Target, a VTC domain-containing protein from Streptomyces: MIPAVRAIARAAMAARPITLSELQARAELMARIDHSYLVPVEIFADFAARLTDPHRPGGPFQALCINGRRWFGYHSVYYDTPDLRTFHDHRQGRRYRYKIRERLYEDSGERQFEIKLKGRRGETLKRRQPLLPGEATLGRGPRGFLASVLRGTYGIAAPVDLVPSLVTDYRRATFVADGQRITCDAGLICRDAGTGRSVRADGGLVLVETKTAVSGHLTEADRLLHTYGLRAAEFTKYCGAMAALRPGLTASQWQRAVRAAFPRTAA

Starting binder, a nanobody: EVQLVESGGGLVQPGRSLTLSCAASGFILRFFTAGWYRQAPGKQRELVAAISGDRTTYADSVKGRFTISRDNAKNSIYLQMNSLRPEDTALYYCAAESLVNPSVQYWGQGTQVTVSS

Co-folded model of the target and the binder:
């Protein structure tokens, strides 16, 4: 078992559980501020133990538990234009930028068509709909949904020439407390859908993302991560993986995070 | 609020001993490389001793005379300085560098050590 996968599994099993319906009733975040961290497993173990401690002021972070499982396999396919317009919008820091993906829960077979967008205040907006049985990912229904979301959010037309650009596979554990959600991803494998090249994230790193509705403030989880000498990284799965898979696409603001996440050693 | 606070400096005769202490607050010292640096007047700052995990490093000029240690419960490091010499006279700084992000570095204000008869 990859060390980071073992680390998130151990942390999730040690935490008090929360069901999906309890999480939805308590902590639905329609718009959120996200910070991403590349966390070594030794630091992650201490971090998770502190947040999930039953004696934490305000009560412990609880681990999402669905049908007895506390971490879940995710398979995602990202879609972009052949010239990578959505990637380049992010690299250029454009105000109106988005990502398009299908996500499959490997354990249940459920498929979701998702769009992640940046809002005007820097928040992350997530819009999704289930893919119906037999429905093509870029069929008429999903393309109509994409067009509606992009028109409603940005006043722009959807691109029509979308192709698969990146495939990702990883394990996730989710921890929640009072308006805070953290996602902990391990064992990330990325494949360039166009070239077929693959990279693996460092097996000793957990990709931690803190998520909150409160703009402009560090959460308790953010502040704790900072005490280990960690800082939020310019890293997202789509942009970081594409930069690692096609080195000419990287940017100076991403170089440190990409090198840390995808070391040059053989996968 | 991040701080490194040194103590234990002073005036001491050659051949005697001093212990420097450095207390950290606002961060977890054991996840950093922590150490002591010194700067004598007119000279560049130099590493004296460092500790990272269970590994220690010493400048050649202090090997066998100085010992660095860490107390994780007190979030502190120490420098035991034995057989002090006039050339050890310097301003001694405590510093910590993140193992995961080298741009995250913290420095103390320094404590003066003067070795003279």
């Amino acid at each position: 078992m990859i060390p980071a996968v073992r680390a998130i599994a151990r942390a999730a099993m040690a935490a008090r559980p929360i069901t999906l319906s309890e999480l939805q009733a308590r902590a639905e975040l329609m718009a959120r501020i996200d910070h991403s961290y590349l966390v070594p497993v030794e630091i992650f173990a201490d971090f998770a133990a502190r947040l999930t401690d039953p004696h934490r002021p305000g009560g412990p972070f609880q681990a999402l538990c669905i049908n007895g499982r506390r971490w879940f396999g995710y398979h995602s396919v990202y879609y972009d234009t052949p010239d990578l317009r959505t990637f380049h919008d992010h690299r250029q820091g454009r105000r109106y930028r988005y990502k398009i993906r299908e996500r499959l829960y490997e354990d249940s077979g459920e498929r979701q068509f998702e769009i992640k967008l940046k809002g005007r205040r820097g928040e992350t907006l997530k819009r999704r709909q289930p893919l119906l049985p037999g429905e093509a990912t870029l069929g008429r229904g999903p393309r109509g949904f994409l067009a509606s979301v992009l028109r409603g959010t940005y006043g722009i037309a959807a691109p029509v020439d979308l192709v698969p650009s990146l495939v990702t596979d990883y394990r996730r554990a989710t921890f929640v407390a009072d308006g805070q959600r953290i996602t902990c991803d391990a064992g990330l494998i990325c494949r360039d859908a166009g070239t077929g090249r693959s990279v693996r994230a460092d097996g000793g790193l957990v990709l931690v993302e803190t998520k909150t509705a409160v703009s402009g403030h560090l959460t308790e989880a953010d502040r704790l991560l900072h005490t280990y000498g960690l800082r939020a990284a310019e890293f997202t799965k789509y942009c970081g993986a594409m930069a690692a898979l096609r080195p000419g696409l990287t940017a100076s603001q991403w170089q440190r995070a990409v090198r840390a996440a995808f070391p040059r050693t053989a996968a | 609020e991040v701080q490194l606070v040194e103590s234990g400096g002073g005036l001491v005769q050659p051949g005697r001993s001093l212990t420097l202490s450095c207390a950290a607050s606002g961060f977890i010292l054991r996840f950093f490389t922590a150490g002591w640096y010194r700067q004598a007047p007119g000279k560049q700052r130099e590493l004296v001793a460092a500790i990272s995990g269970d590994r220690t490093t010493y400048a050649d000029s202090v090997k066998g005379r100085f010992t660095i240690s860490r107390d994780n419960a007190k979030n502190s490091i120490y420098l035991q300085m034995n057989s002090l010499r006039p050339e050890d006279t310097a301003l001694y700084y405590c510093a910590a560098e993140s193992l995961v992000n080298p741009s995250v570095q913290y420095w103390g204000q320094g404590t003066q050590v003067t070795v003279s008869s």

The site centers on target T227 and Y228 at a helix end and the following loop, G229 to R231, with P40, I43 and D46 alongside. The binder meets it with its CDR1 and CDR3 loops. Numbering is sequential along each chain, not by an antibody scheme.

All structures and effects here come from computer modelling, with nothing measured in a lab. Each step mutates the reference, the best binder so far, which is initially the starting design.

## Step 1

Binder I28 touches target T227 and Y228 and shares a backbone hydrogen bond with T227, while binder S98 hydrogen-bonds to target G229's backbone. Does the I28Q+S98N variant bind more tightly than the reference?

Prediction: No, modelled binding is far weaker, with no reliable pose. Either added polarity at 28 or added bulk at 98 could be responsible.

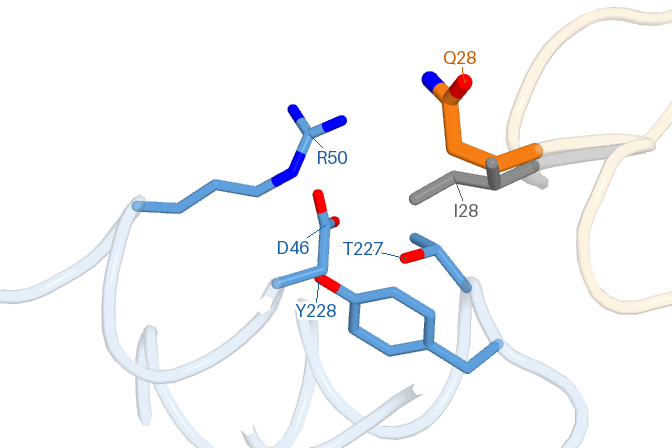
I28Q overlaid on the reference pose near target T227 and Y228, with the old side chain gray, the new one orange and target residues blue. Here and below, any dashes link polar atoms that lie close in one sampled model; the text counts only contacts that most of the models share.

## Step 2

Binder N101 grazes target G229, R231 and R256, and binder P102 just reaches R256. Does binding go down with N101Q+P102E?

Prediction: Yes, it is expected to drop sharply, and the binder's placement becomes uncertain. Such light contacts explain little, though losing proline may loosen CDR3.

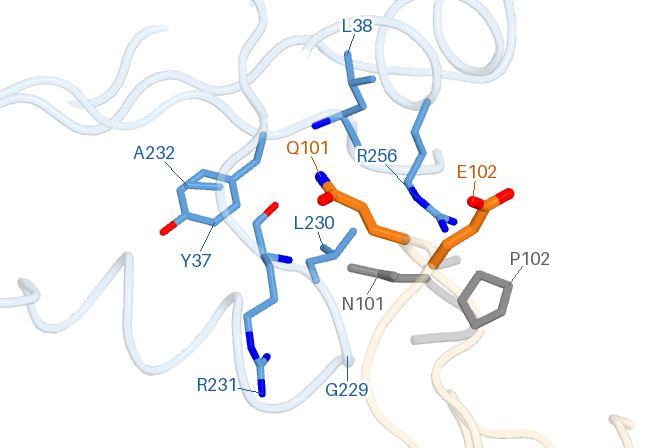
N101Q+P102E overlaid on the reference pose near target G229, R231 and R256.

## Step 3

Binder S98 hydrogen-bonds to target G229, and binder Y106 to target R231. Is S98M+Y106W a risk to binding?

Prediction: Yes, binding is predicted to worsen greatly, and no dependable complex emerges. Both mutations remove a bonding hydroxyl and add bulk, which may crowd the target loop.

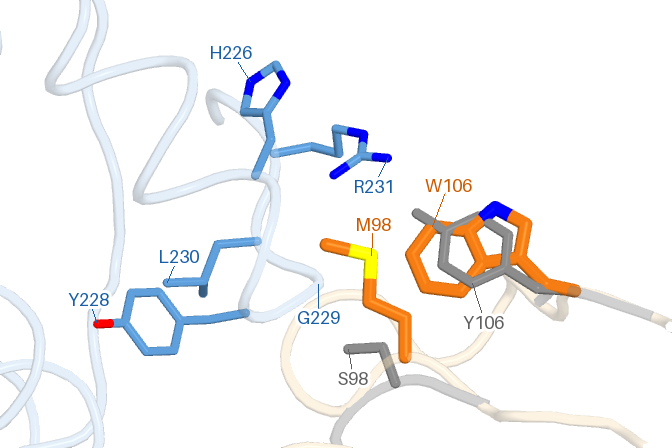
S98M+Y106W overlaid on the reference pose near target G229 and R231.

## Step 4

Binder G26 brushes target T227, and binder I28 rests against target T227 and Y228. What happens to binding with G26L+I28L?

Prediction: It likely falls steeply, leaving the pose unresolved. CDR1 may need glycine's backbone freedom, isoleucine's particular branching, or both.

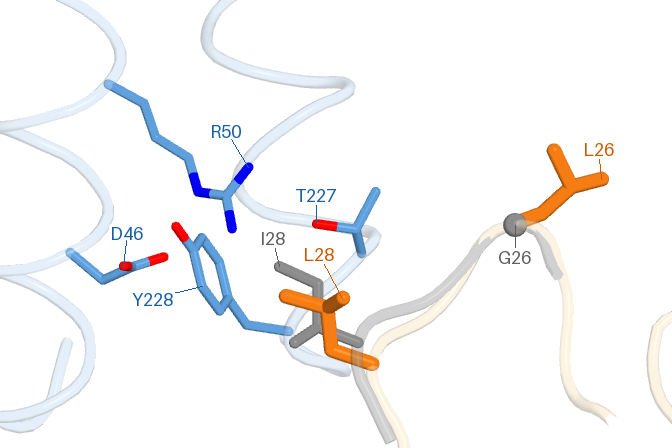
G26L+I28L near target T227 and Y228.

## Step 5

Binder E97 and L99, in CDR3, make no lasting target contact. Does E97Q+L99R give tighter binding than the reference?

Prediction: Yes, modelled binding is tighter, and both mutations are carried forward. Neither new residue touches the target consistently, so direct contacts do not explain the gain. Loop shape or the more positive charge might contribute.

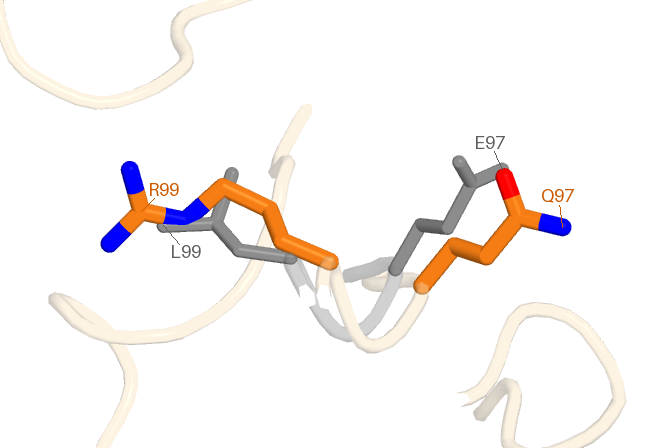
E97Q+L99R, with no target residue close enough to draw.

## Step 6

Binder F32 lies against target Y228 and G229, and binder V104 against target R231. Does introducing F32Q+V104I lower binding?

Prediction: No, it is expected to rise, and both mutations join the reference. Binder Q32 hydrogen-bonds to target Y228's backbone, binder I104 keeps the R231 contact, and binder F27 shifts from target T227 to G229. An amide may suit the exposed backbone at this helix end, though either mutation could supply the gain.

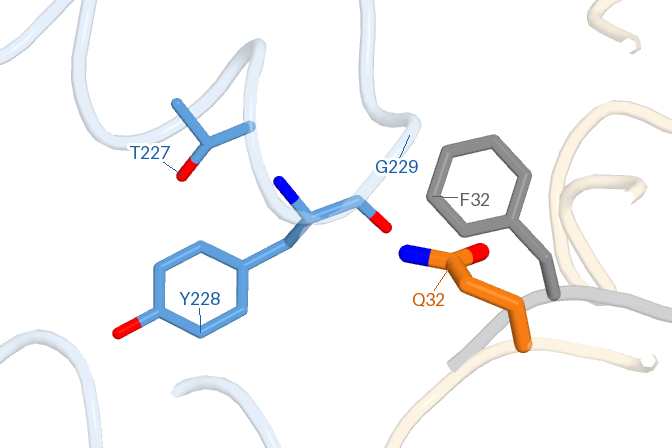
F32Q near target T227, Y228 and G229.

## Step 7

Binder F27 now touches target G229, while binder F31 sits against target E42, I43, D46 and Y228. Should F27T+F31R raise concern about binding?

Prediction: Yes, computed binding is much worse, with no credible pose. Despite the nearby target acids, arginine may be a poor substitute for a packed ring, and losing F27 may also matter.

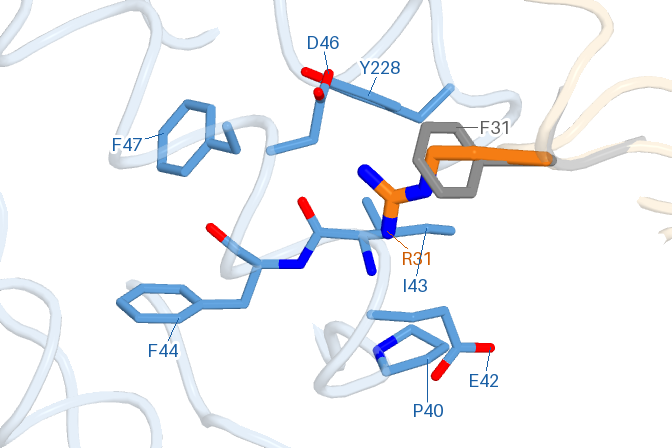
F31R overlaid on the reference pose near target E42, I43, D46 and Y228.

## Step 8

Binder G26 lightly contacts target T227, and binder V100 nestles against target P40 and L230. How does binding respond to G26D+V100Q?

Prediction: It likely goes far down, and the binder cannot be placed reliably. Glutamine may be too polar for this hydrophobic patch, and replacing glycine may strain CDR1.

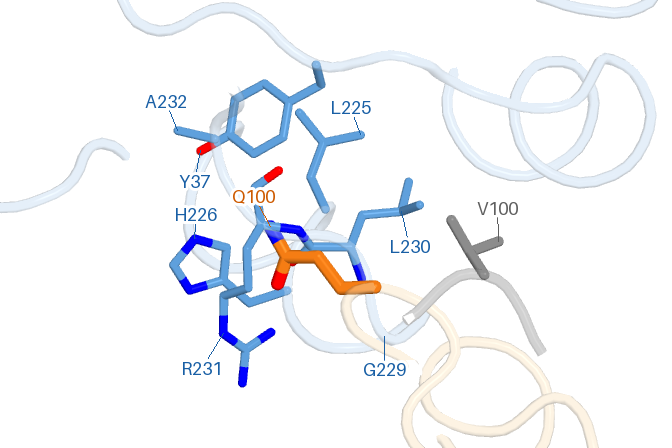
V100Q overlaid on the reference pose near target G229, L230 and R231.

## Step 9

Binder F27 leans on target G229, and binder Y106 hydrogen-bonds to target R231. Does the F27E+Y106N variant hold the target more tightly?

Prediction: No, modelled binding is far weaker, with an uncertain pose. Glutamate gives up aromatic packing, and asparagine may be too short to reach target R231.

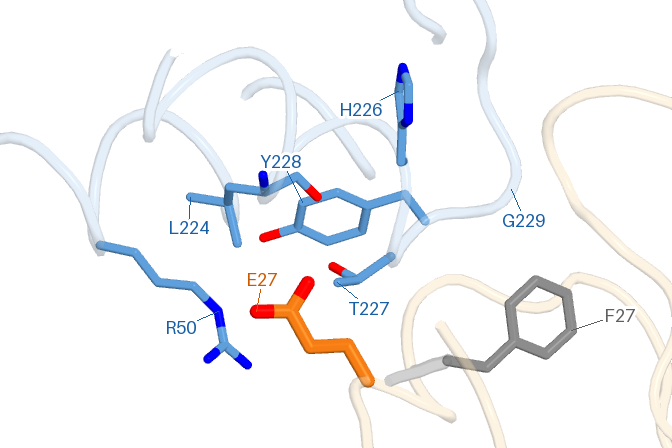
F27E overlaid on the reference pose near target T227 and G229.

## Step 10

Binder R30 forms a salt bridge with target D46, and binder V100 contacts target P40 and L230. Does binding fall with R30W+V100D?

Prediction: Yes, a large drop is expected, and no trustworthy pose remains. Removing the salt bridge and putting a charge against nonpolar residues are both plausible causes.

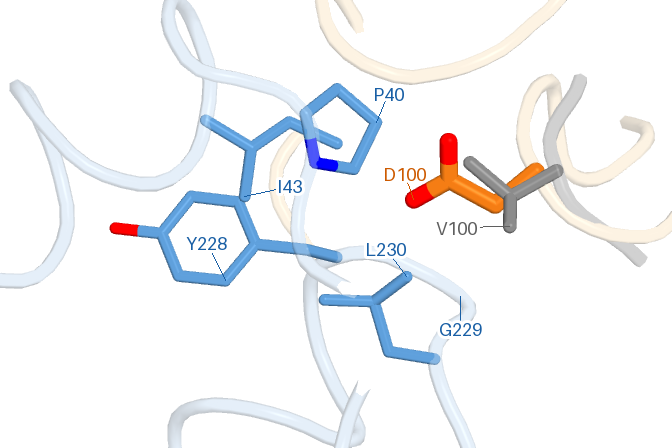
V100D overlaid on the reference pose near target P40 and L230.

## Step 11

Binder I28 touches target T227 and Y228, and binder F31 covers target E42, I43, D46 and Y228. Is there reason to worry about I28S+F31K?

Prediction: Yes, binding is predicted to worsen severely, without a convincing complex. The pair probably strips away hydrophobic packing around target Y228.

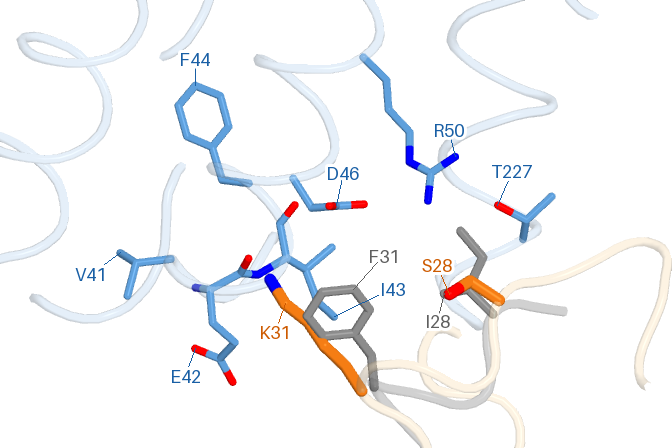
I28S+F31K overlaid on the reference pose near target E42, I43, D46 and T227.

## Step 12

Binder Q32 hydrogen-bonds to target Y228's backbone, and binder V100 meets target P40 and L230. What happens to binding with Q32F+V100F?

Prediction: It likely goes down. Binder F32 trades the hydrogen bond for packing against target Y228 and G229, and binder F100 additionally reaches target I43. Binder F27 returns to target T227, and binder F31 loses target D46. The lost bond, crowding by the ring at 100, or both may explain the decline.

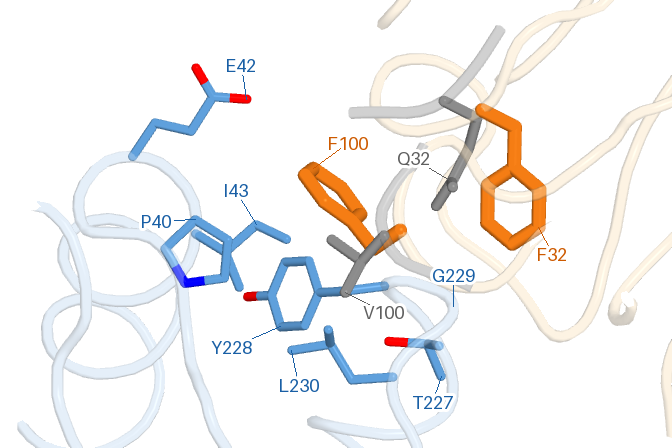
Q32F+V100F near target P40, I43, Y228 and L230.

## Step 13

Binder R55, in CDR2, has no persistent target contact, while binder N101 now hydrogen-bonds to target G229's backbone. Does R55S+N101Y tighten binding?

Prediction: Yes, modelled binding is tighter, and both mutations enter the reference. Binder Y101 lies against target L230 and R256 and hydrogen-bonds to target R231's backbone. Binder S55 still makes no regular contact, so the tyrosine is the likelier contributor, although it is not tested alone.

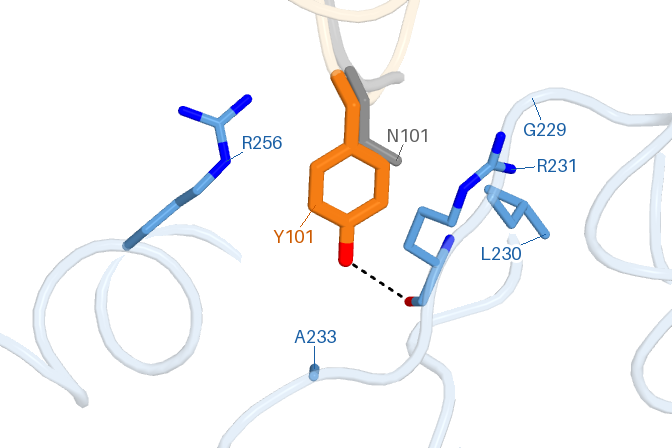
N101Y near target L230, R231 and R256.

## Step 14

Binder Q32 bonds to target Y228's backbone, and binder Y101 engages target L230, R231 and R256. Does binding go down with Q32T+Y101N?

Prediction: Yes, it is expected to drop greatly. Binder T32 has no stable contact, binder N101 only skims target G229 and R231, and binder S98 and Y106 lose their hydrogen bonds. The shorter side chains seem to loosen neighboring contacts as well as their own.

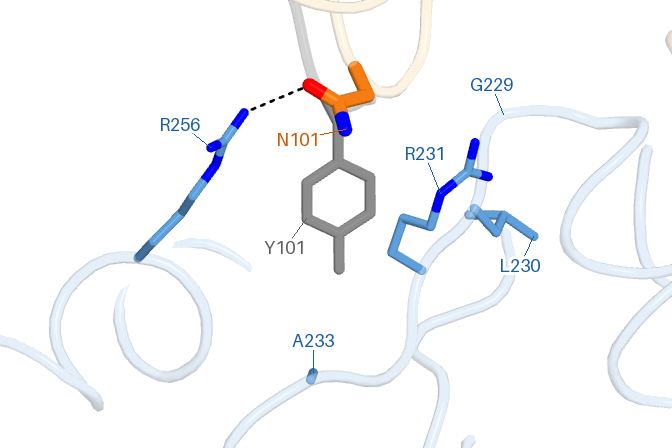
Y101N near target G229, R231 and R256.

## Step 15

Binder V100 touches target P40 and L230, and binder Y101 spans target L230, R231 and R256. What does V100I+Y101V do to binding?

Prediction: It likely lowers it. Binder I100 keeps the same partners, but binder V101 only grazes target G229 and R231. Losing tyrosine's reach and hydrogen bond is the probable cost.

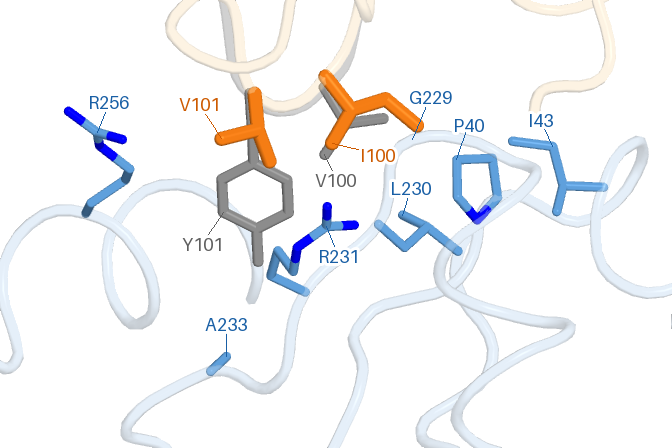
V100I+Y101V near target P40, L230, R231 and R256.

## What this target wants

The best design comes from step 13 and carries F32Q+R55S+E97Q+L99R+N101Y+V104I. It is predicted to bind far better than the start, with a confidently modelled interface.

Final binder: EVQLVESGGGLVQPGRSLTLSCAASGFILRFQTAGWYRQAPGKQRELVAAISGDSTTYADSVKGRFTISRDNAKNSIYLQMNSLRPEDTALYYCAAQSRVYPSIQYWGQGTQVTVSS

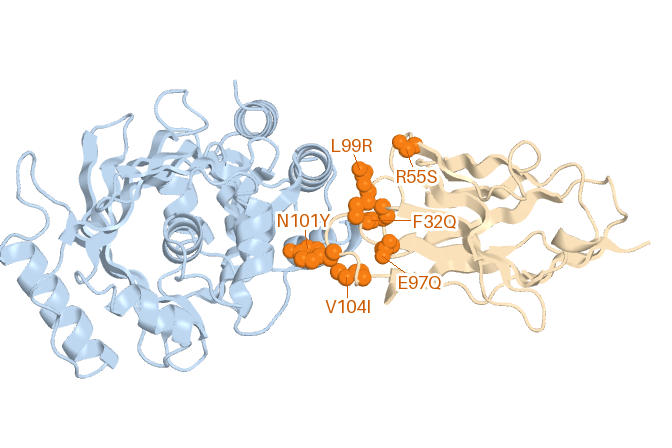
The final complex, with the target pale blue, the binder pale orange and side chains that differ from the start as orange spheres.

Every step pairs two mutations, so preferences at single positions are inferences. In binder CDR1, the predictions favor hydrophobic F27, I28 and F31 around target T227 to G229 and I43, with Q32 long and polar enough to bond to target Y228's backbone.

In binder CDR3, they favor small, polar S98 at target G229, compact, nonpolar V100 at target P40 and L230, and Y101 offering a ring and a hydrogen bond across target L230, R231 and R256. Aliphatic I104 and hydrogen-bonding Y106 on the binder complete the hold on target R231. Binder S55, Q97 and R99 accompany predicted gains without lasting contacts.

The predictions disfavor pairs that put polar or charged side chains at binder 27, 28, 31 or 100, enlarge S98, shorten Q32 or Y101, or replace G26, P102 or Y106.